Substitutions in a minibinder against Mahella CheW

The target was the CheW protein from Mahella.

Target sequence: MAEQFVIFSIGPENYGLDVTMVSSIERILPITRMPYAEDFVIGVMNLRGDIIPVIDMHRRLGMDEIEDTETSRIIIIQYKDYVVGLKVDAVSNVTYFDTDKIQPFDEISSADRNQYFDRVIYDGADMILIPDISRLLNISED

Starting binder sequence: SKLERIMKSEENVFRFFSGLTKEQGREFMKVFIEEFKDLFSKLSEEDQEKAYEYMEELIKKYTKN

This is the structural model for those sequences.
């Protein structure tokens, strides 16, 4: 049995999102800064008539900010009733992994960003982190 | 409908920015309306009023104070 993931990068590390929550992958569009936004929120964007908040994954993970490049993307996800954009450095591919390669991520370290991930995939020498969306978006699970 | 999409967008955004004071929420609303005025202008006058009223409800529901 295999699950399909959208693979993306932030800095030197690779991450995965279950493809079933990904609505689209967009090039950078104009983003309007909103007053009083959390530090990790860039602002909101108009995606074909839908107004969507956009998260800066560098800021969310406590990494140094970078300028947008030609490879920068906004991954639009749907999670529960939320529609949110994740700004990432690049999207590399959509890949299947057997479920036996998908393991709990319980390695607690001093890096604060590890709190946002609940699974990991080991693909040879590569490590792919899978976010817990509720923690990433700072929303209640109830 | 265009009204339904705008109202879903308003809720999607305001739910994400919860924790503002009512005054901050009203300032947020002003910026939101001005920045996306082209979307609101595609609505009838009646539907624009409904969208604005919904934003006032969201401020009451999701802000502190």
């Amino acid at each position: 049995m295999a699950e399909q993931f959208v693979i993306f990068s932030i800095g030197p590390e690779n991450y995965g999102l279950d493809v079933t929550m990904v609505s689209s992958i967009e090039r950078i569009l104009p983003i309007t800064r909103m007053p009083y936004a959390e530090d990790f929120v860039i602002g909101v964007m108009n995606l074909r008539g839908d107004i969507i908040p956009v998260i800066d994954m560098h800021r969310r993970l406590g990494m140094d900010e970078i300028e947008d490049t030609e490879t920068s993307r906004i991954i639009i996800i749907q999670y529960k009733d939320y529609v949110v954009g994740l700004k990432v450095d690049a999207v590399s591919n959509v890949t299947y992994f057997d479920t036996d390669k998908i393991q709990p991520f319980d390695e607690i370290s001093s890096a604060d960003r590890n709190q946002y991930f609940d699974r990991v995939i080991y693909d040879g020498a590569d490590m792919i982190l899978i976010p817990d969306i509720s923690r990433l978006l700072n929303i209640s699970e109830d | 409908s265009k009204l339904e999409r705008i109202m879903k967008s308003e809720e999607n955004v305001f739910r994400f920015f919860s924790g503002l004071t009512k005054e901050q929420g009203r300032e947020f609303m002003k910026v939101f309306i001005e920045e996306f005025k082209d979307l609101f202008s595609k609505l009838s006058e009646e539907d624009q009023e409904k969208a604005y009223e919904y934003m006032e409800e969201l401020i009451k529901k999701y802000t502190k104070n």

All structures and changes in binding described here were computed, not measured.

1. With F17D, predicted binding deteriorated sharply relative to the starting design, the first incumbent. In the binder's first helix, F17 had rested against target M34, A37 and V41, whereas the variant could not be placed reliably on the target. A short, charged carboxylate was probably a poor replacement for an aromatic ring on this nonpolar patch.

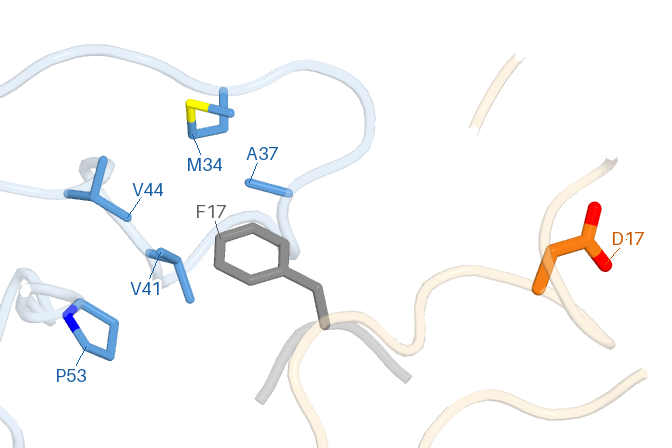
F17D, overlaid on the incumbent's pose, with the old side chain gray, the new one orange and target M34, A37, V41, V44 and P53 blue. Each close-up shows one of several predicted models, with close polar atoms joined by dashes; some don't hold up in repeat predictions, and the text doesn't count them.

2. The substitution N12F greatly weakened predicted affinity. In the first helix, N12 had hydrogen-bonded to the backbone of target V83. Phenylalanine spread over target P53, Y82, V83 and V84 but could not supply that bond, and binder R5 lost its bond to the target R48 backbone. The larger ring may have unsettled the helix.

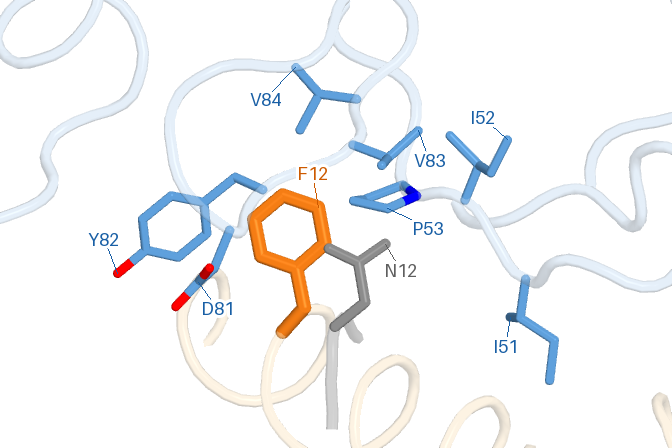
N12F beside target P53, Y82, V83 and V84.

3. For this binder, S9N was predicted to hinder binding. Binder S9, also in the first helix, had hydrogen-bonded to the backbone of target I51. Asparagine bonded to the backbone of target G49 instead, while touching D50 and I51. The shorter serine was apparently better matched to this strand.

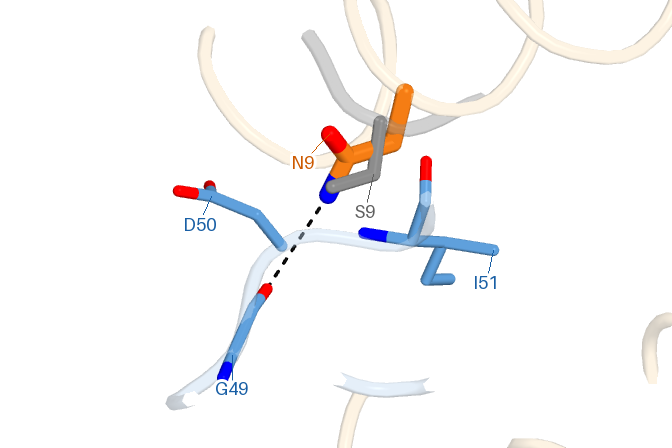
S9N beside target G49, D50 and I51.

4. When S9H, R15V and V31F were combined, modelled binding fell steeply. Binder H9 lacked serine's bond to the target I51 backbone, and V15 gave up the salt bridge to target D81. In the second helix, F31 touched target T32 and P35 in place of M34 and P35. The individual contributions could not be separated.

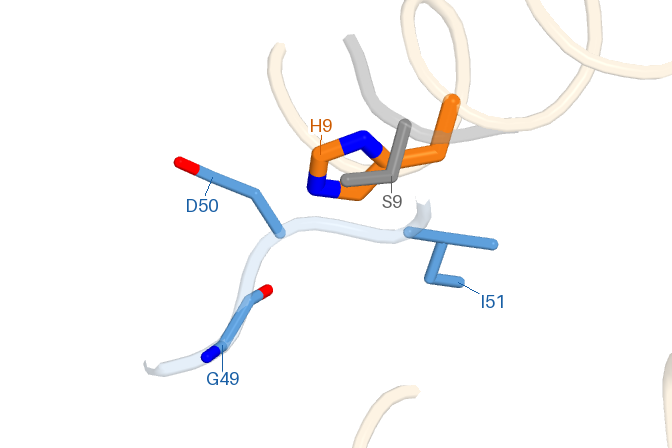
S9H beside target G49, D50 and I51.

5. The predicted effect of F17I was to weaken binding. Isoleucine kept no steady hold on the target, abandoning M34, A37 and V41, and the neighbouring binder F16 lost target I55 and L137. Hydrophobicity alone thus seemed insufficient at position 17, where the reach and flat face of phenylalanine probably mattered.

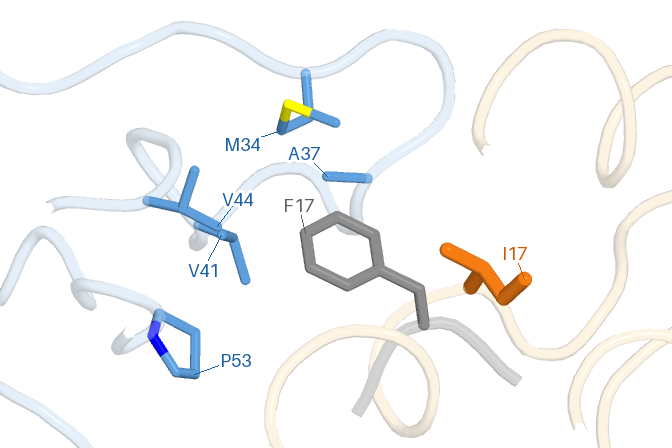
F17I with target M34, A37, V41, V44 and P53.

6. Against the incumbent, the variant carrying F16R, Q24Y and F32D ranked far lower for predicted binding. No dependable complex emerged. Binder F16 had covered target V41, P53, I55 and L137, Q24 had touched target Y36, and F32 had met target M34 and I51. Placing charges on two hydrophobic patches was a plausible cause, though no substitution was isolated.

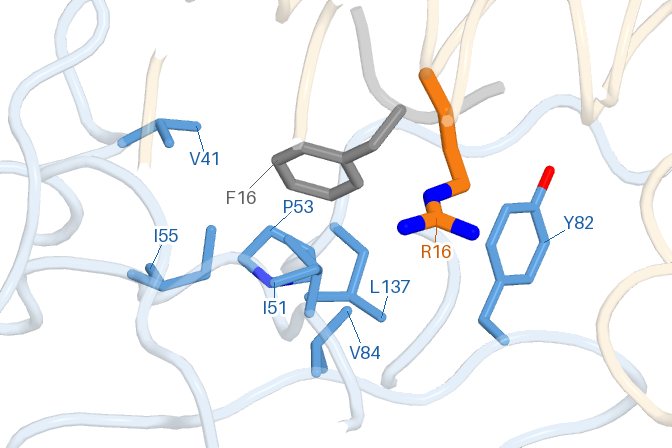
F16R among target V41, P53, I55, V84 and L137.

7. With S9H alone, computed binding deteriorated markedly. Histidine retained the bond to the target I51 backbone and added one to D50, but binder R5 lost its bond to the target R48 backbone and binder V13 left target I51. Together with S9N, this suggested that position 9 needed a small side chain, and not merely a hydrogen-bonding one.

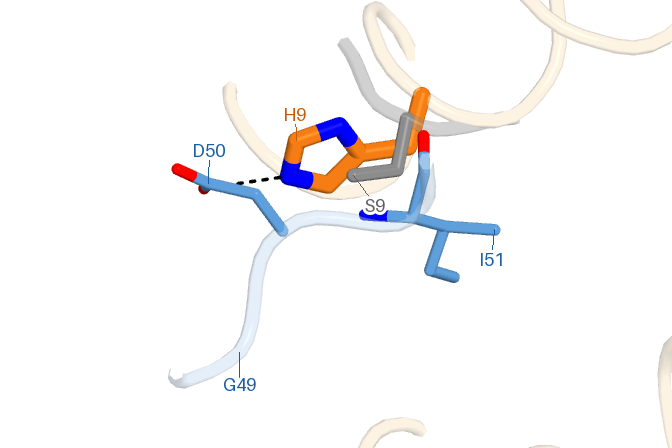
S9H with target G49, D50 and I51.

8. The combination of N12V, V31R and L39S severely reduced predicted affinity, and the binder's position became uncertain. Valine could not reproduce the side-chain bond from binder N12 to target V83. Arginine brought charge where V31 had met target M34 and P35, and serine shortened the side chain that had covered target G49 and I51. Any of these could have contributed.

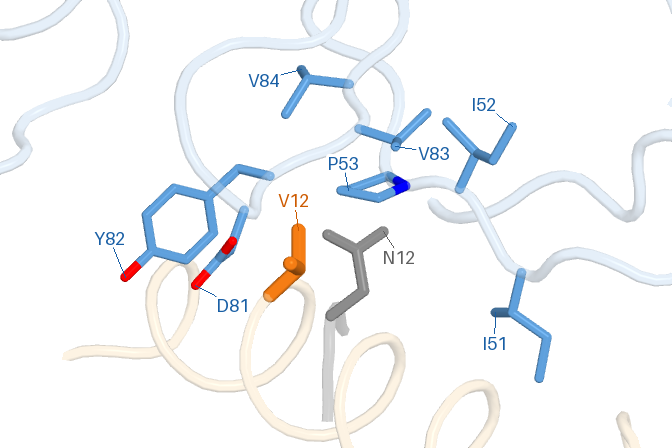
N12V near target P53, Y82, V83 and V84.

9. Together, R15Y, Q24F and F28E were predicted to hinder binding greatly. The variant yielded no trustworthy arrangement on the target. It removed the charge that binder R15 had paired with target D81, put a ring where Q24 had met target Y36, and replaced the F28 ring on target M34 and P35 with an acid. The last seemed chemically unsuitable but was not tested alone.

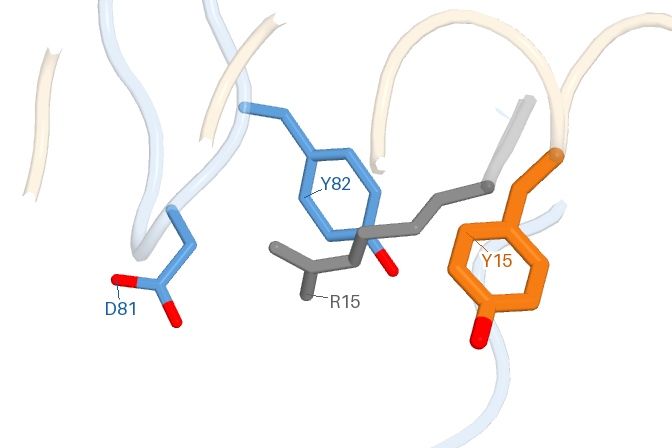
R15Y beside target D81 and Y82.

10. For R15M, the prediction was that binding declined. Methionine preserved the contact with target Y82 and reached I139, but the salt bridge to target D81 disappeared. A new bond from binder K8 to the D81 backbone apparently did not compensate. Arginine probably suited this site by combining a long stem for packing with a polar tip.

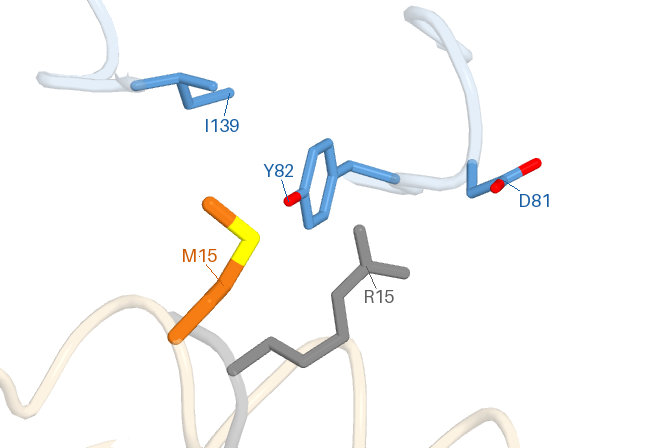
R15M with target D81, Y82 and I139.

11. The joint effect of N12M, F36Y and L39Y was to weaken modelled binding. Binder M12 touched target P53, Y82 and V83 without the former hydrogen bond. In the second helix, the binder's new Y36 bonded to the target G49 backbone and kept I51 but left V44 and N46, while Y39 made no lasting contact. The added bond may not have offset these losses.

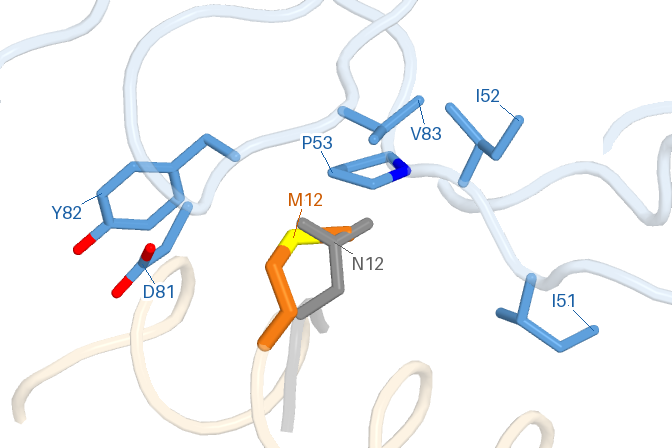
N12M near target P53, Y82 and V83.

12. Compared with the incumbent, the R5K, F16R and E27T variant ranked much lower in predicted binding. Its placement was unresolved. Binder R5 had engaged target R48, G49 and D50, and E27 had hydrogen-bonded to target Y36. As in variant 6, arginine replaced F16 on a nonpolar surface, a recurring suspect that was again confounded by other substitutions.

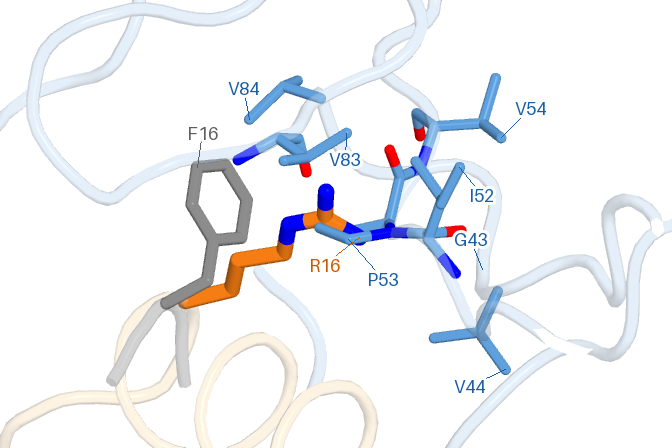
F16R, overlaid on the incumbent's pose, near target V44, I52, P53, V83 and V84.

13. With I6L, predicted binding improved greatly, and the variant became the incumbent. Neither residue at this first-helix position steadily touched the target. Elsewhere, binder R15 gained a bond to the target D81 backbone, F17 exchanged target M34 for P53, and F16 lost target L137. These shifts did not clearly explain the gain. Leucine favors helices more than isoleucine does and may have improved the binder's own packing.

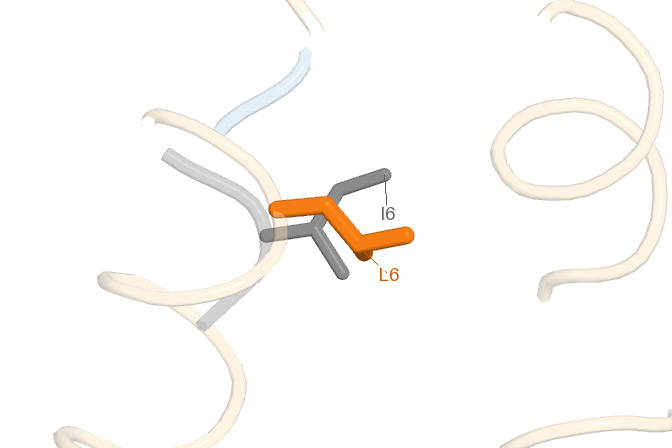
I6L, with no target residue near enough to be drawn.

14. On the new incumbent, F28Y substantially weakened predicted affinity. In the second helix, F28 had lain against target M34 and P35, whereas tyrosine kept only M34. Binder F17 also lost target V44 and P53. The added hydroxyl was perhaps hard to accommodate in these nonpolar surroundings.

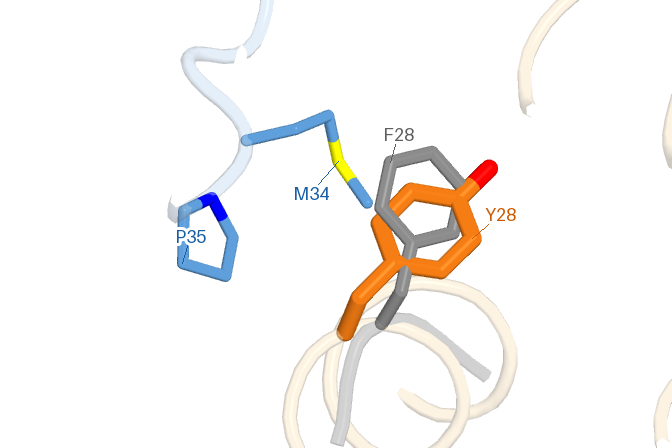
F28Y beside target M34 and P35.

15. In this background, L39F was expected to hinder binding considerably. Binder L39 had rested on target I51, but phenylalanine only grazed G49, and binder F17 lost target P53. The rigid ring apparently could not settle where leucine had, consistent with the absent contacts of tyrosine in variant 11.

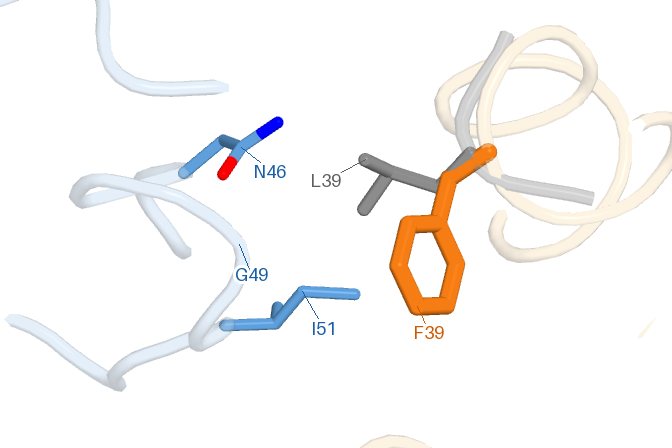
L39F near target N46, G49 and I51.

16. For N12W, computed binding dropped sharply. Binder N12 had bonded to the backbones of both target I51 and V83 in the incumbent. Tryptophan kept the V83 bond and extended over target P53, Y82, V84 and I139, yet the I51 bond was lost, as was that from binder R15 to the target D81 backbone. As with N12F, bulk seemed to disturb the fit despite broader contact.

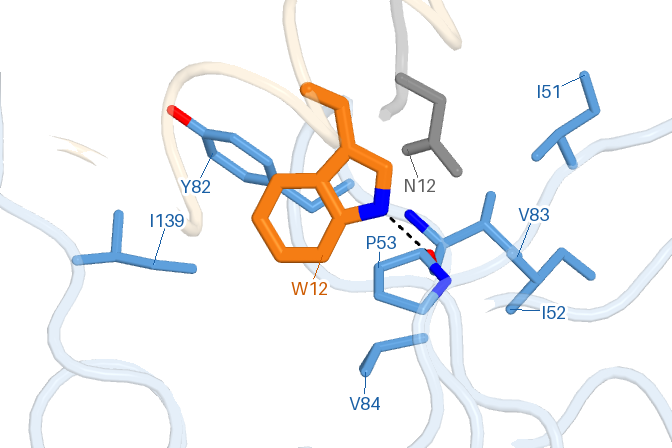
N12W among target P53, Y82, V83, V84 and I139.

17. What E35D did to predicted binding was weaken it. Both residues at this second-helix position touched target T32, so the contacts offered no explanation. Aspartate's shorter reach or lower helix propensity may have been responsible.

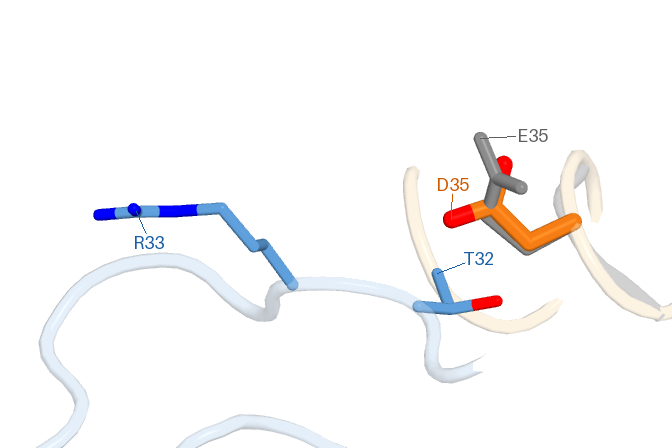
E35D beside target T32 and R33.

18. The variant with N12L, E35N and L39Y ranked far below the incumbent for predicted binding, and no credible bound orientation was found. Leucine removed the amide with which binder N12 had engaged the target I51 and V83 backbones. Asparagine shortened the residue facing target T32, and tyrosine again replaced the leucine on target I51. Their separate effects remained unknown.

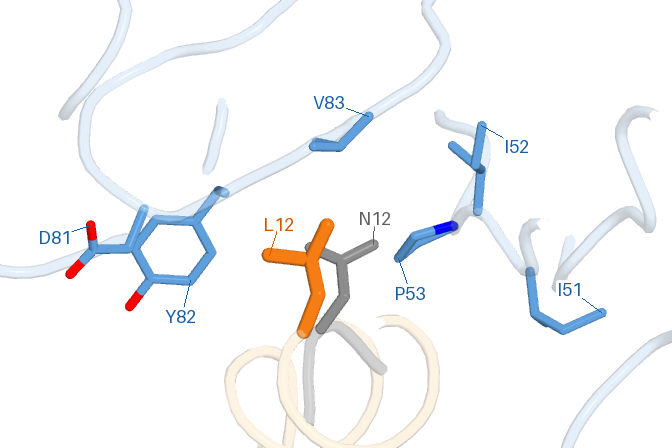
N12L, overlaid on the incumbent's pose, near target I51, P53, Y82 and V83.

19. With R5Q, F32L and E35K, predicted binding improved, and all three were retained. Binder Q5 kept the bond to the target R48 backbone and replaced the salt bridge to D50 with a hydrogen bond. Binder L32 touched target M34 where F32 had touched I51, and K35 stayed on target T32. Binder F36 gained target T32 and M45, and L39 gained N46, although N12 lost its bond to the target I51 backbone. The second helix may have seated more closely, but no single substitution could be credited.

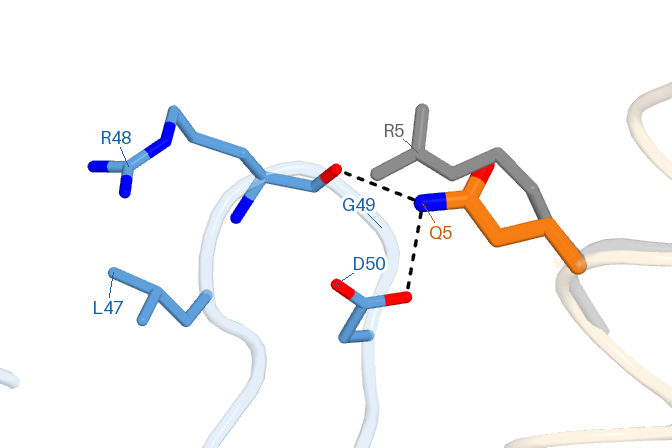
R5Q with target L47, R48, G49 and D50.

The best design overall was variant 19, carrying R5Q, I6L, F32L and E35K. It was predicted to bind far better than the starting design, with a confidently modelled interface.

Final binder sequence: SKLEQLMKSEENVFRFFSGLTKEQGREFMKVLIEKFKDLFSKLSEEDQEKAYEYMEELIKKYTKN

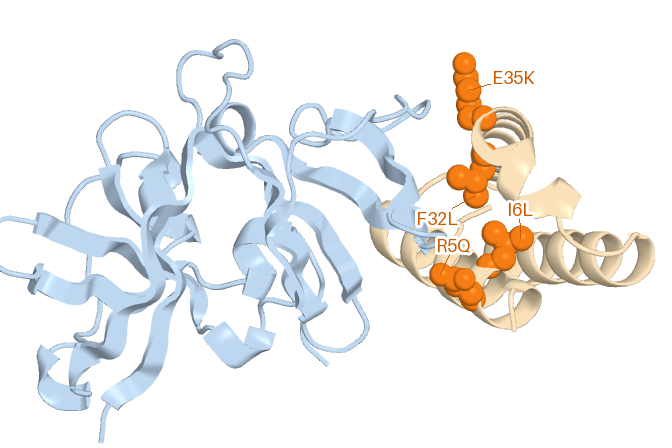
The final complex, with the target pale blue, the binder pale orange and the side chains that differ from the start as orange spheres.

The predictions favored a hydrophobic centre anchored by compact polar residues. Binder F16 covered target V41, P53, I55 and V84, while F17 covered A37, V41, V44 and P53, with neither an acid nor isoleucine an adequate replacement at 17. From the second helix, F28, V31 and L32 met target M34, the first two also touching P35, and F36 and L39 met target N46 and I51. Phenylalanine was preferred to tyrosine at 28, and leucine to phenylalanine at 39. Binder L20, Q24 and E27 lay against target Y36, but their individual importance was not established.

Along the first helix, the predictions favored a small serine at 9 for the target I51 backbone, asparagine at 12 for the V83 backbone, and arginine at 15 for D81 and Y82. Glutamine at 5 and lysine at 35 were supported only in combination with L32, whereas leucine at 6 helped on its own from outside the interface. The changes to avoid were added bulk at 9, aromatic rings at 12 or 39, aspartate at 35 and, probably, charges in place of the central phenylalanines. Broader contact did not in itself improve predicted binding.